Antibody variants against dihydrofolate reductase

The target is dihydrofolate reductase: MKLKLIYARAANGVIGLNNQMPWHLPEDLAHFKRTTLGCPVLMGRKTWESIPAKFRPLPGRANLVITRQLNWHAEGALVVHSLEEGLSLALAHCPEGKDLWVMGGAEIYAQAASIAEEAVVTEIDATFEGDAFAPTLGATWHEVSRESHVSTTGLKYSFVTYRQTL

The starting antibody Fv, numbered sequentially along each chain, is: VH: EVQLVESGGGLVQPGGSLRLSCAASGFTISDDEMNWVRQAPGKGLEWVGQIYEKVDKITTHYAESVKGRFTISRDDSKNSLYLQMNSLKTEDTAVYYCARIGLEDRSLFYWGQGTTVTVSS VL: DIVMTQTPLSLSVTPGQPASISCKSSQSLNFPPLYSSFNWVLQKPGQSPQRLIYEITSRDSGVPDRFSGSGSGTDFTLKISRVEAEDVGVYYCMQQSKTLTFGQGTKLEIK

Folding the sequences together gives this model.
């Protein structure tokens, strides 16, 4: 089991505004589902709460929620209180040959970026106003693939894979 | 083949009660979000309420105009949705549709043909 | 409570001409990480409603490519590039986040 990041970001690094994505990119929604289905996913409490109740837990995936709140509970959430606890619990829920995906928010991406092996990033070729930002992938990260597209909405974007040499 | 067939509509006096049924076939009713939507004569579409199940918990929601008077239920053994309507008012006169909306597959969207409720003295 | 406001409420179009219908929501409909909750619905005379567009831009099966949806956040548009006689009916925008909410409807007629 490897630890991987998945996110979409604007050209200016924005990943969110007021707990919502400021863009519409249906191809990225499909890409996220394809990439994470059958894998455990790790998210912060705010990301969990941003999903409407009828759509959580995300189906076909173990939903791990990291929070500092020791008494926090939600139906369908596997609650953990540290990244280390999340990794340990994910091993019990990860099928053979599958990986753990960090799906947000910004604080959780920042914590995971130092130890993650891969980041699958949708890079949107436009700027958006936002209050949440993607992690800075430091010098130990390198690009391994890039697929550039134009959405049916006209938005230019790329699916990019980065790997970290530790 | 997905089908939704509403029944149980009719003429009822103000203050009366009526139970609408929606028989579903071609899918399992407990897997998706089920809704009641109504349309008064010459008017637009109005949502009435919904029922769905997540993590073995059944959740219902109602429009403010019907809250406390209408109850949505389902019978999984009959694959059927129900709308119990109590304390009916003339403004409840409408065609009532049941609608399936995919909870996980958003491409799934189906309407029944509707059943007519007339509330009149 | 999410309010959906359509303009215009009535539209009279010569066959072959384009048509455009706008819908504004009282709250943003961009929900992370997975879903847009915005749809367009058509009710033809004497028929049950049918969905045309889901997730803002996706045409349902069998919907002609002359129908296109666009928008984001709070502002959404349905365009018909060339109106045909079978396009007559009432068009509704609909959101399906927590509950369902419909716009008032736009009646499309042929001149």
């Amino acid at each position: 089991m490897k630890l991987k990041l998945i996110y979409a970001r604007a050209a200016n690094g924005v990943i969110g505004l007021n707990n919502q994505m400021p863009w519409h990119l249906p191809e990225d929604l499909a890409h996220f589902k394809r990439t994470t289905l059958g894998c455990p996913v790790l998210m912060g409490r705010k990301t969990w709460e941003s999903i409407p109740a009828k759509f959580r837990p995300l189906p076909g995936r173990a939903n791990l929620v990291i929070t500092r709140q020791l008494n926090w509970h939600a139906e369908g959430a596997l609650v953990v209180h540290s990244l280390e606890e999340g990794l340990s619990l994910a091993l019990a829920h990860c099928p053979e040959g599958k990986d753990l995906w960090v799906m947000g928010g910004a604080e959780i991406y920042a914590q995971a970026a130092s130890i993650a092996e891969e980041a699958v990033v949708t890079e949107i070729d436009a700027t958006f106003e936002g209050d949440a930002f993607a992690p800075t992938l430091g010098a130990t990260w390198h690009e391994v693939s890039r697929e550039s597209h134009v959405s049916t909405t006209g938005l230019k974007y790329s699916f990019v894979t980065y790997r970290q040499t530790l | 083949e997905v089908q939704l067939v509403e029944s149980g509509g009719g003429l009822v006096q103000p203050g009366g009660s009526l139970r609408l049924s929606c028989a579903a076939s071609g899918f399992t009713i407990s897997d998706d979000e089920m809704n009641w939507v109504r349309q008064a004569p010459g008017k637009g579409l109005e949502w009435v309420g919904q029922i769905y199940e997540k993590v073995d918990k059944i959740t219902t929601h109602y429009a403010e105009s019907v809250k406390g008077r209408f109850t949505i239920s389902r019978d999984d053994s009959k694959n059927s949705l129900y709308l119990q309507m109590n304390s009916l008012k003339t403004e409840d006169t409408a065609v009532y549709y049941c609608a399936r909306i995919g909870l996980e597959d958003r491409s799934l969207f189906y309407w029944g043909q509707g059943t007519t409720v007339t509330v009149s003295s | 409570d999410i309010v959906m406001t359509q303009t215009p409420l009535s539209l009279s179009v010569t066959p072959g001409q384009p048509a455009s219908i706008s819908c504004k929501s009282s709250q943003s409909l961009n929900f992370p990480p997975l879903y847009s909750s915005f749809n367009w619905v058509l009710q033809k005379p004497g028929q049950s409603p049918q969905r045309l567009i889901y997730e803002i831009t996706s045409r349902d099966s069998g919907v002609p490519d002359r129908f296109s949806g666009s928008g984001s956040g709070t502002d959404f548009t349905l365009k018909i590039s060339r109106v045909e006689a079978e396009d007559v009916g009432v068009y509704y925008c609909m959101q399906q986040s927590k509950t369902l909410t419909f716009g008032q409807g736009t009646k499309l007629e042929i001149k």

Nothing here is measured in a laboratory; structures and outcomes alike are computed predictions.

The first variant carries heavy Glu104→Leu, and it is predicted to be strongly destabilizing for binding. In the starting design, which serves as the baseline, this CDR-H3 glutamate rests against target Pro59. The variant cannot be placed on the target with confidence, so its contacts offer no explanation. Leucine might seem a natural partner for a proline ring, but the charge or polarity of glutamate may matter more. Glu104 stays.

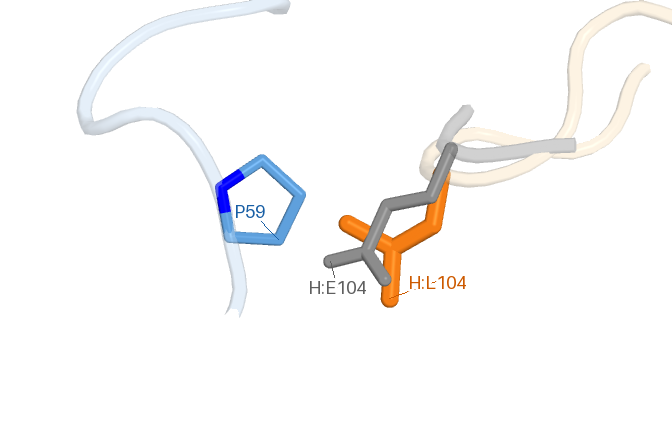
Heavy Glu104→Leu is overlaid on the baseline pose near target Pro59, with the old side chain gray, the new one orange and the target blue. Dashes in these pictures mark polar contacts in a single prediction; some don't hold up in repeat predictions, and the text doesn't count them.

If the baseline is edited by heavy Tyr52→Arg, it is expected to bind far less strongly. The CDR-H2 tyrosine lies against target Lys54, which also forms a salt bridge with heavy Glu33. With arginine, no reliable binding arrangement emerges. A plausible reading is that an aromatic ring suits the hydrocarbon stem of the lysine, whereas another positive charge repels its tip. The tyrosine is retained.

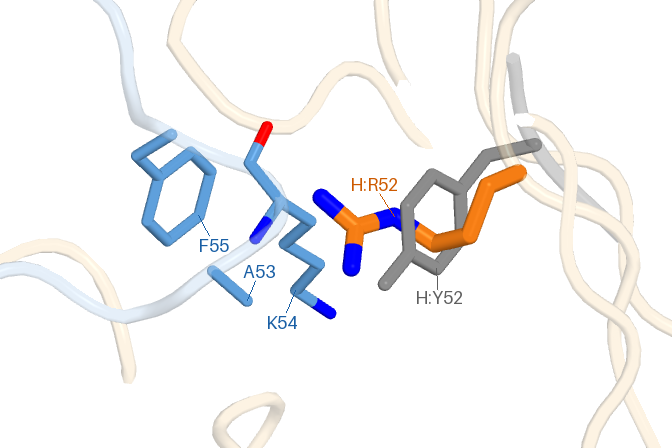
Heavy Tyr52→Arg is overlaid on the baseline pose beside target Ala53, Lys54 and Phe55.

Consider light Ser36→Leu with light Gln96→Tyr, a pair that leaves predicted binding about the same. Ser36 in CDR-L1 only grazes target His24, and leucine finds no lasting partner. In CDR-L3, tyrosine preserves the hydrogen bond that Gln96 makes to target Lys54, understandably, since it comes from the binder's backbone. Light Pro32 loses contact with target Gln20, and light Pro33 with target Ile51, at no evident net cost. Neither mutation is kept.

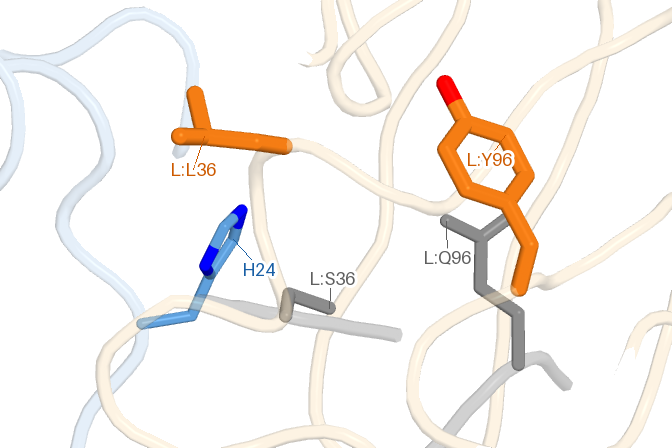
Light Gln96→Tyr and Ser36→Leu are shown with target His24.

The light Lys98→Glu variant is a stronger predicted binder than the baseline. Both residues bond through their backbone to target Lys54, but the CDR-L3 glutamate also packs against target Pro52 and hydrogen-bonds to the backbone of target Ala53. A carboxylate can accept a bond from a backbone amide, as a lysine side chain cannot, and it probably sits more comfortably near the target's positive charge. Elsewhere, light Asn30 gains a bond to the backbone of target Trp23 and light Leu34 reaches target Ile51, while heavy Val55 leaves target Gly76. This variant becomes the baseline.

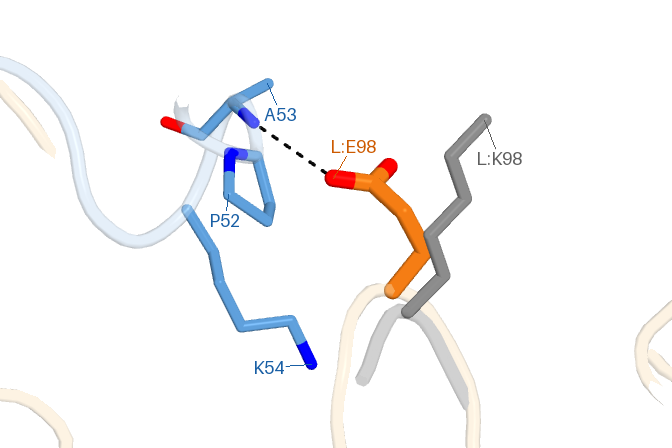
Light Lys98→Glu is shown with target Pro52, Ala53 and Lys54.

The computed verdict on heavy Val55→Ile with light Ser36→Arg is reduced binding. Locally, both gain contact: the CDR-H2 isoleucine keeps target Pro57 and adds Glu75, while arginine settles against target Leu29, which serine only brushes. However, light Asn30 loses its bond to target Trp23, and light Leu34 parts from target Ile51. The larger side chains may displace CDR-L1, though neither can be blamed alone. Both are set aside.

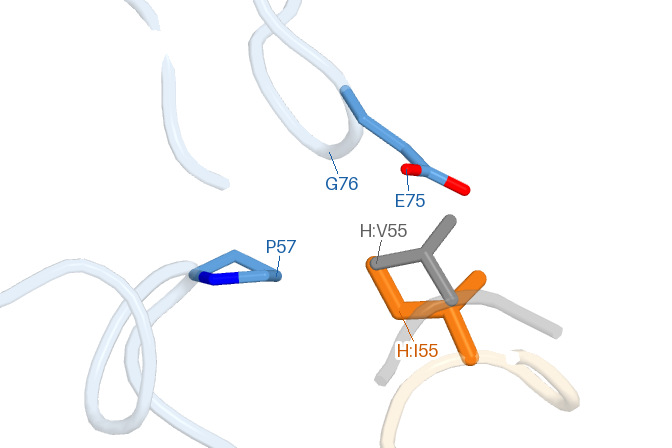
Heavy Val55→Ile is shown with target Pro57, Glu75 and Gly76.

The next variant carries light Leu34→Val, and it is modelled as roughly neutral for binding. The CDR-L1 leucine touches a hydrophobic patch of target Ile51, Phe55 and Leu58, of which the shorter valine retains only Leu58. Light Glu98 also loses its packing with target Pro52 and its bond to target Lys54. New hydrogen bonds, from light Asn30 to the backbone of target Met21 and from light Thr57 to target His24, may compensate. The baseline stands.

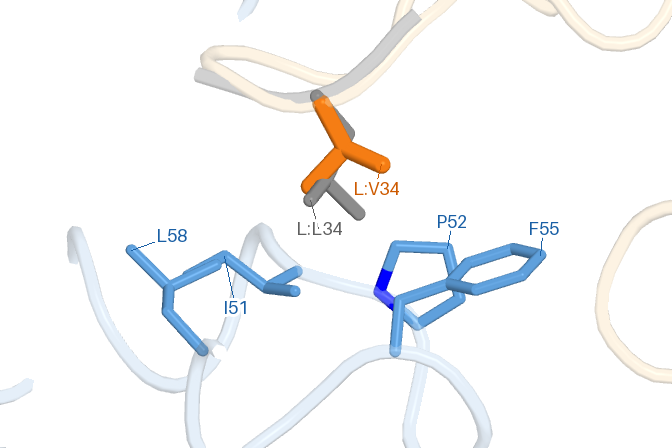
Light Leu34→Val is shown with target Ile51, Pro52, Phe55 and Leu58.

If the baseline is edited by light Pro32→Phe, it is expected to bind more strongly. Both residues sit against target Met21 from CDR-L1, and light Leu34 loses target Ile51, so the contacts do not readily explain the gain. An aromatic ring may cover the methionine more fully, or removing proline may let the loop adopt a better shape. Light Phe32 is carried forward.

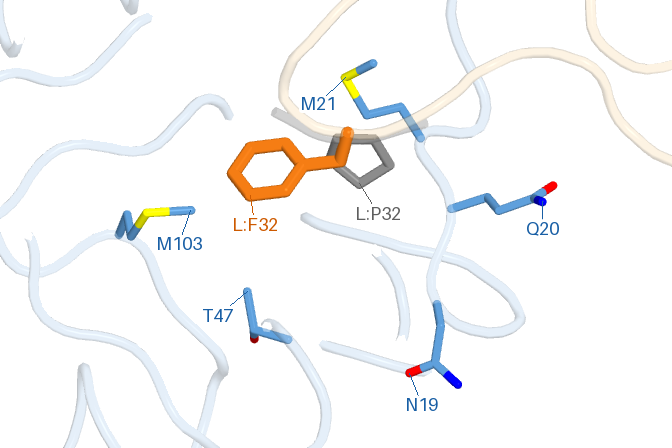
Light Pro32→Phe is shown among target Asn19, Gln20, Met21, Thr47 and Met103.

Consider light Leu34→Ile with light Gln96→Asp, which together greatly improve predicted binding. Isoleucine keeps the leucine's contact with target Phe55 and adds target Pro52. Gln96 merely skims target Phe55 in this baseline, whereas aspartate makes a backbone hydrogen bond to target Lys54 and brings a negative charge into its neighborhood. Heavy Lys57 gains a salt bridge with target Glu75, and the backbones of light Ser28 and Asn30 bond to target Gln20, although heavy Gln50 loses a bond to target Lys54. Better shape and charge matching may both contribute, but their shares cannot be separated. Both mutations enter the baseline.

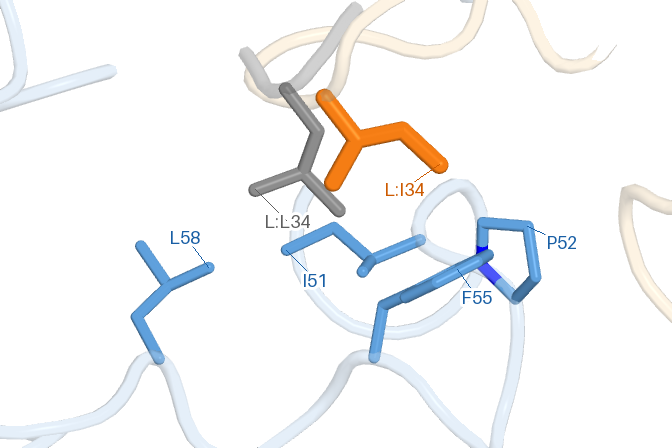
Light Leu34→Ile is shown with target Ile51, Pro52, Phe55 and Leu58.

The light Thr57→Ile variant is a weaker predicted binder than the baseline. This CDR-L2 threonine lies just within reach of target His24, and isoleucine adds only glancing contacts with target Thr152 and Thr153. Meanwhile, light Asn30 loses its packing and backbone-to-backbone bond with target Met21, and light Phe32 loses target Leu29. The mutation appears to trade a hydroxyl for nonpolar surface that is poorly buried. Thr57 stays.

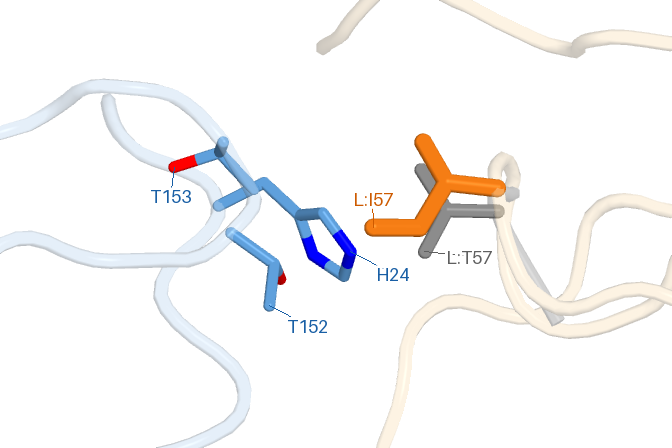
Light Thr57→Ile is shown with target His24, Thr152 and Thr153.

The computed verdict on light Tyr35→Gly with light Ser97→Thr is improved binding. The CDR-L1 tyrosine lies against target Pro26 and Leu29 and bonds to the backbone of target Ala30, while glycine hardly reaches target Met21 and Leu29. In CDR-L3, threonine turns the serine's faint contact with target Pro52 into definite packing. Light Ile34 shifts from target Pro52 to Ile51, light Glu55 and Thr57 engage target His24, and heavy Arg106 no longer sits near the like charge of target Lys54, though light Phe32 loses target Leu29. Removing a bulky ring may let the surrounding loops seat better, but threonine could equally be responsible. Both mutations are kept.

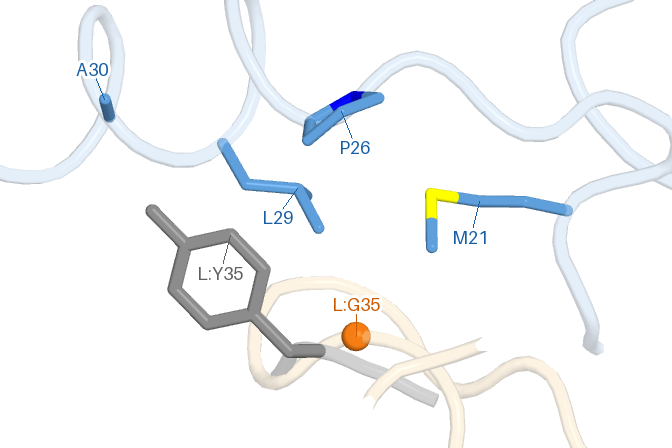
Light Tyr35→Gly is shown with target Met21, Pro26, Leu29 and Ala30.

The next variant combines heavy Arg106→Ala with light Thr57→Gln, and it is predicted to be destabilizing for binding. The CDR-H3 arginine lies against target Phe55, whereas alanine makes no persistent contact. Glutamine keeps the threonine's hydrogen bond to target His24 and adds one to target Thr152, but gives up packing against the histidine. Heavy Lys54 also loses target Phe55, and light Glu55 loses its backbone bond to target His24. The added polar contact seemingly cannot repay the losses around these rings. Neither mutation is adopted.

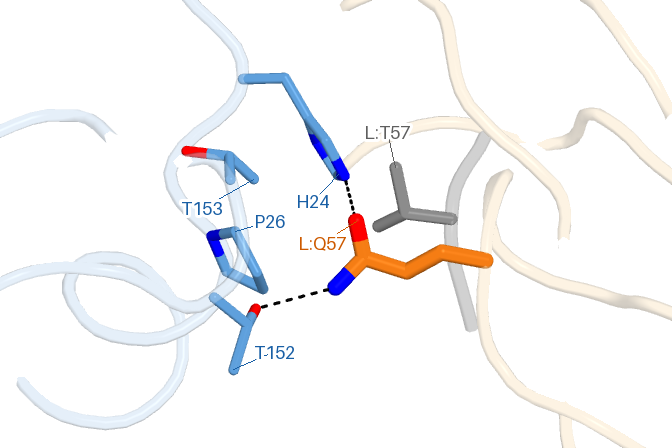
Light Thr57→Gln is shown with target His24, Pro26, Thr152 and Thr153.

If the baseline is edited by light Phe31→Tyr and light Ile34→Val, it is expected to bind about as strongly. Either aromatic ring in CDR-L1 rests on target Gln20 and Pro52, and the added hydroxyl finds no bonding partner on the target. Valine holds target Phe55 but lets go of Ile51. These conservative exchanges seem to preserve enough of the packing, and the baseline is unchanged.

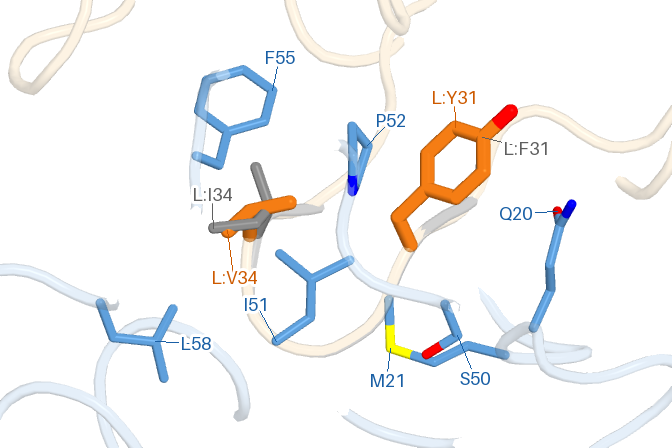
Light Phe31→Tyr and Ile34→Val are shown with target residues including Gln20, Ile51, Pro52 and Phe55.

Consider light Ile34→Trp with light Glu98→Trp, which together sharply worsen predicted binding. Trp34 keeps target Phe55 but exchanges Ile51 for Pro52. Trp98 retains target Pro52 and the backbone bond to target Lys54, yet loses both the packing and the hydrogen bond with target Ala53. Heavy Arg106 again approaches the like charge of target Lys54, and heavy Lys54 loses target Phe55. Excess bulk and the missing carboxylate are both plausible causes, and the pair is dropped.

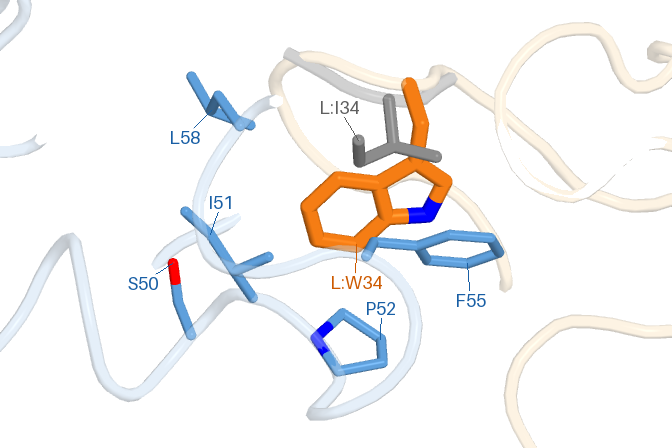
Light Ile34→Trp is shown with target Ser50, Ile51, Pro52, Phe55 and Leu58.

The heavy Val55→Leu variant is little different from the baseline in predicted binding. Leucine stays on target Pro57 and touches target Glu75 in place of Gly76. Heavy Lys54 gains a bond to the backbone of target Lys54 but loses target Phe55, and heavy Glu33 no longer packs against the target lysine. The exchanges appear to cancel, and Val55 remains.

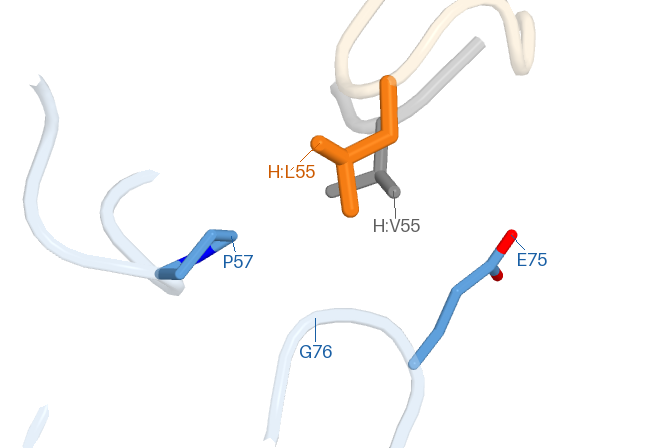
Heavy Val55→Leu is shown with target Pro57, Glu75 and Gly76.

The computed verdict on light Ser28→Asn is essentially unchanged binding. This CDR-L1 position keeps its backbone bond to target Gln20, while packing replaces the serine's side-chain hydrogen bond. Light Asn30 loses its bonds to the backbone of target Met21, and heavy Lys54 loses target Phe55. The contacts do not reveal why this costs so little. Ser28 is retained.

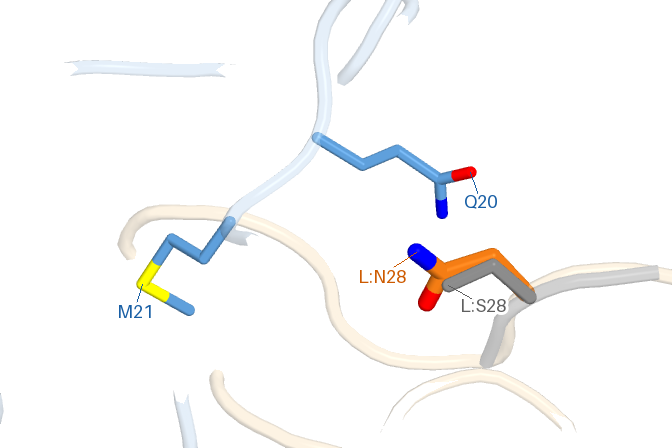
Light Ser28→Asn is shown with target Gln20 and Met21.

The best design overall carries light Pro32→Phe, Leu34→Ile, Tyr35→Gly, Gln96→Asp, Ser97→Thr and Lys98→Glu, with the heavy chain unaltered. It is predicted to bind far better than the starting design, and its interface is modelled with confidence.

Its sequence is: VH: EVQLVESGGGLVQPGGSLRLSCAASGFTISDDEMNWVRQAPGKGLEWVGQIYEKVDKITTHYAESVKGRFTISRDDSKNSLYLQMNSLKTEDTAVYYCARIGLEDRSLFYWGQGTTVTVSS VL: DIVMTQTPLSLSVTPGQPASISCKSSQSLNFFPIGSSFNWVLQKPGQSPQRLIYEITSRDSGVPDRFSGSGSGTDFTLKISRVEAEDVGVYYCMQDTETLTFGQGTKLEIK

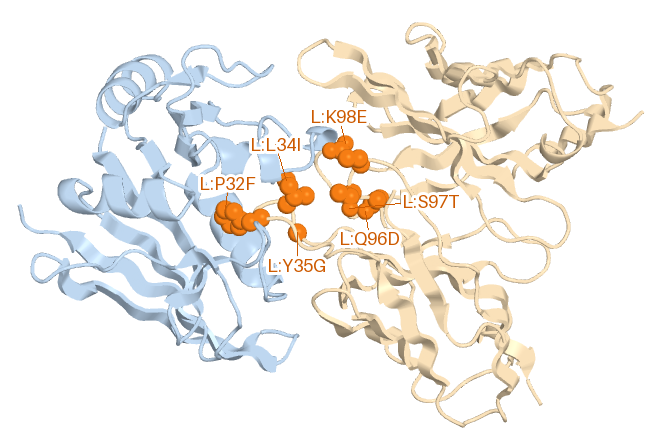
The whole final complex is shown with the target pale blue, the binder pale orange and the side chains that differ from the start as orange spheres.

Against this target, the predictions favor a binder that surrounds target Lys54 with acidic and aromatic groups. Heavy Glu33 supplies the salt bridge and heavy Tyr52 the ring, while light Asp96 and Glu98 bond to it through their backbones. Glu98, which also holds target Pro52 and Ala53, is favored even as a single mutation. Positive residues still have a place, with heavy Arg106 against target Phe55 and heavy Lys57 paired with target Glu75.

The predictions also favor a largely hydrophobic stretch of CDR-L1: an aromatic ring at light 31 for target Gln20 and Pro52, phenylalanine at light 32 for target Met21, Phe32 and Met103, proline at light 33 for target Ile51 and Leu58, and a modest branched side chain at light 34 for target Phe55. Light Ile34 is favored in combination with Asp96, as is light Gly35 with Thr97. Small polar residues complete the interface, with light Ser28 and Asn30 along target Gln20 to Trp23 and light Thr57 at target His24.

The changes predicted to be worth avoiding are arginine at heavy 52, leucine at heavy 104, isoleucine at light 57, lysine at light 98, and paired tryptophans at light 34 and 98. Heavy Ile55 with light Arg36 and heavy Ala106 with light Gln57 are also disfavored, each pair gaining a local contact while losing others across the neighboring loops.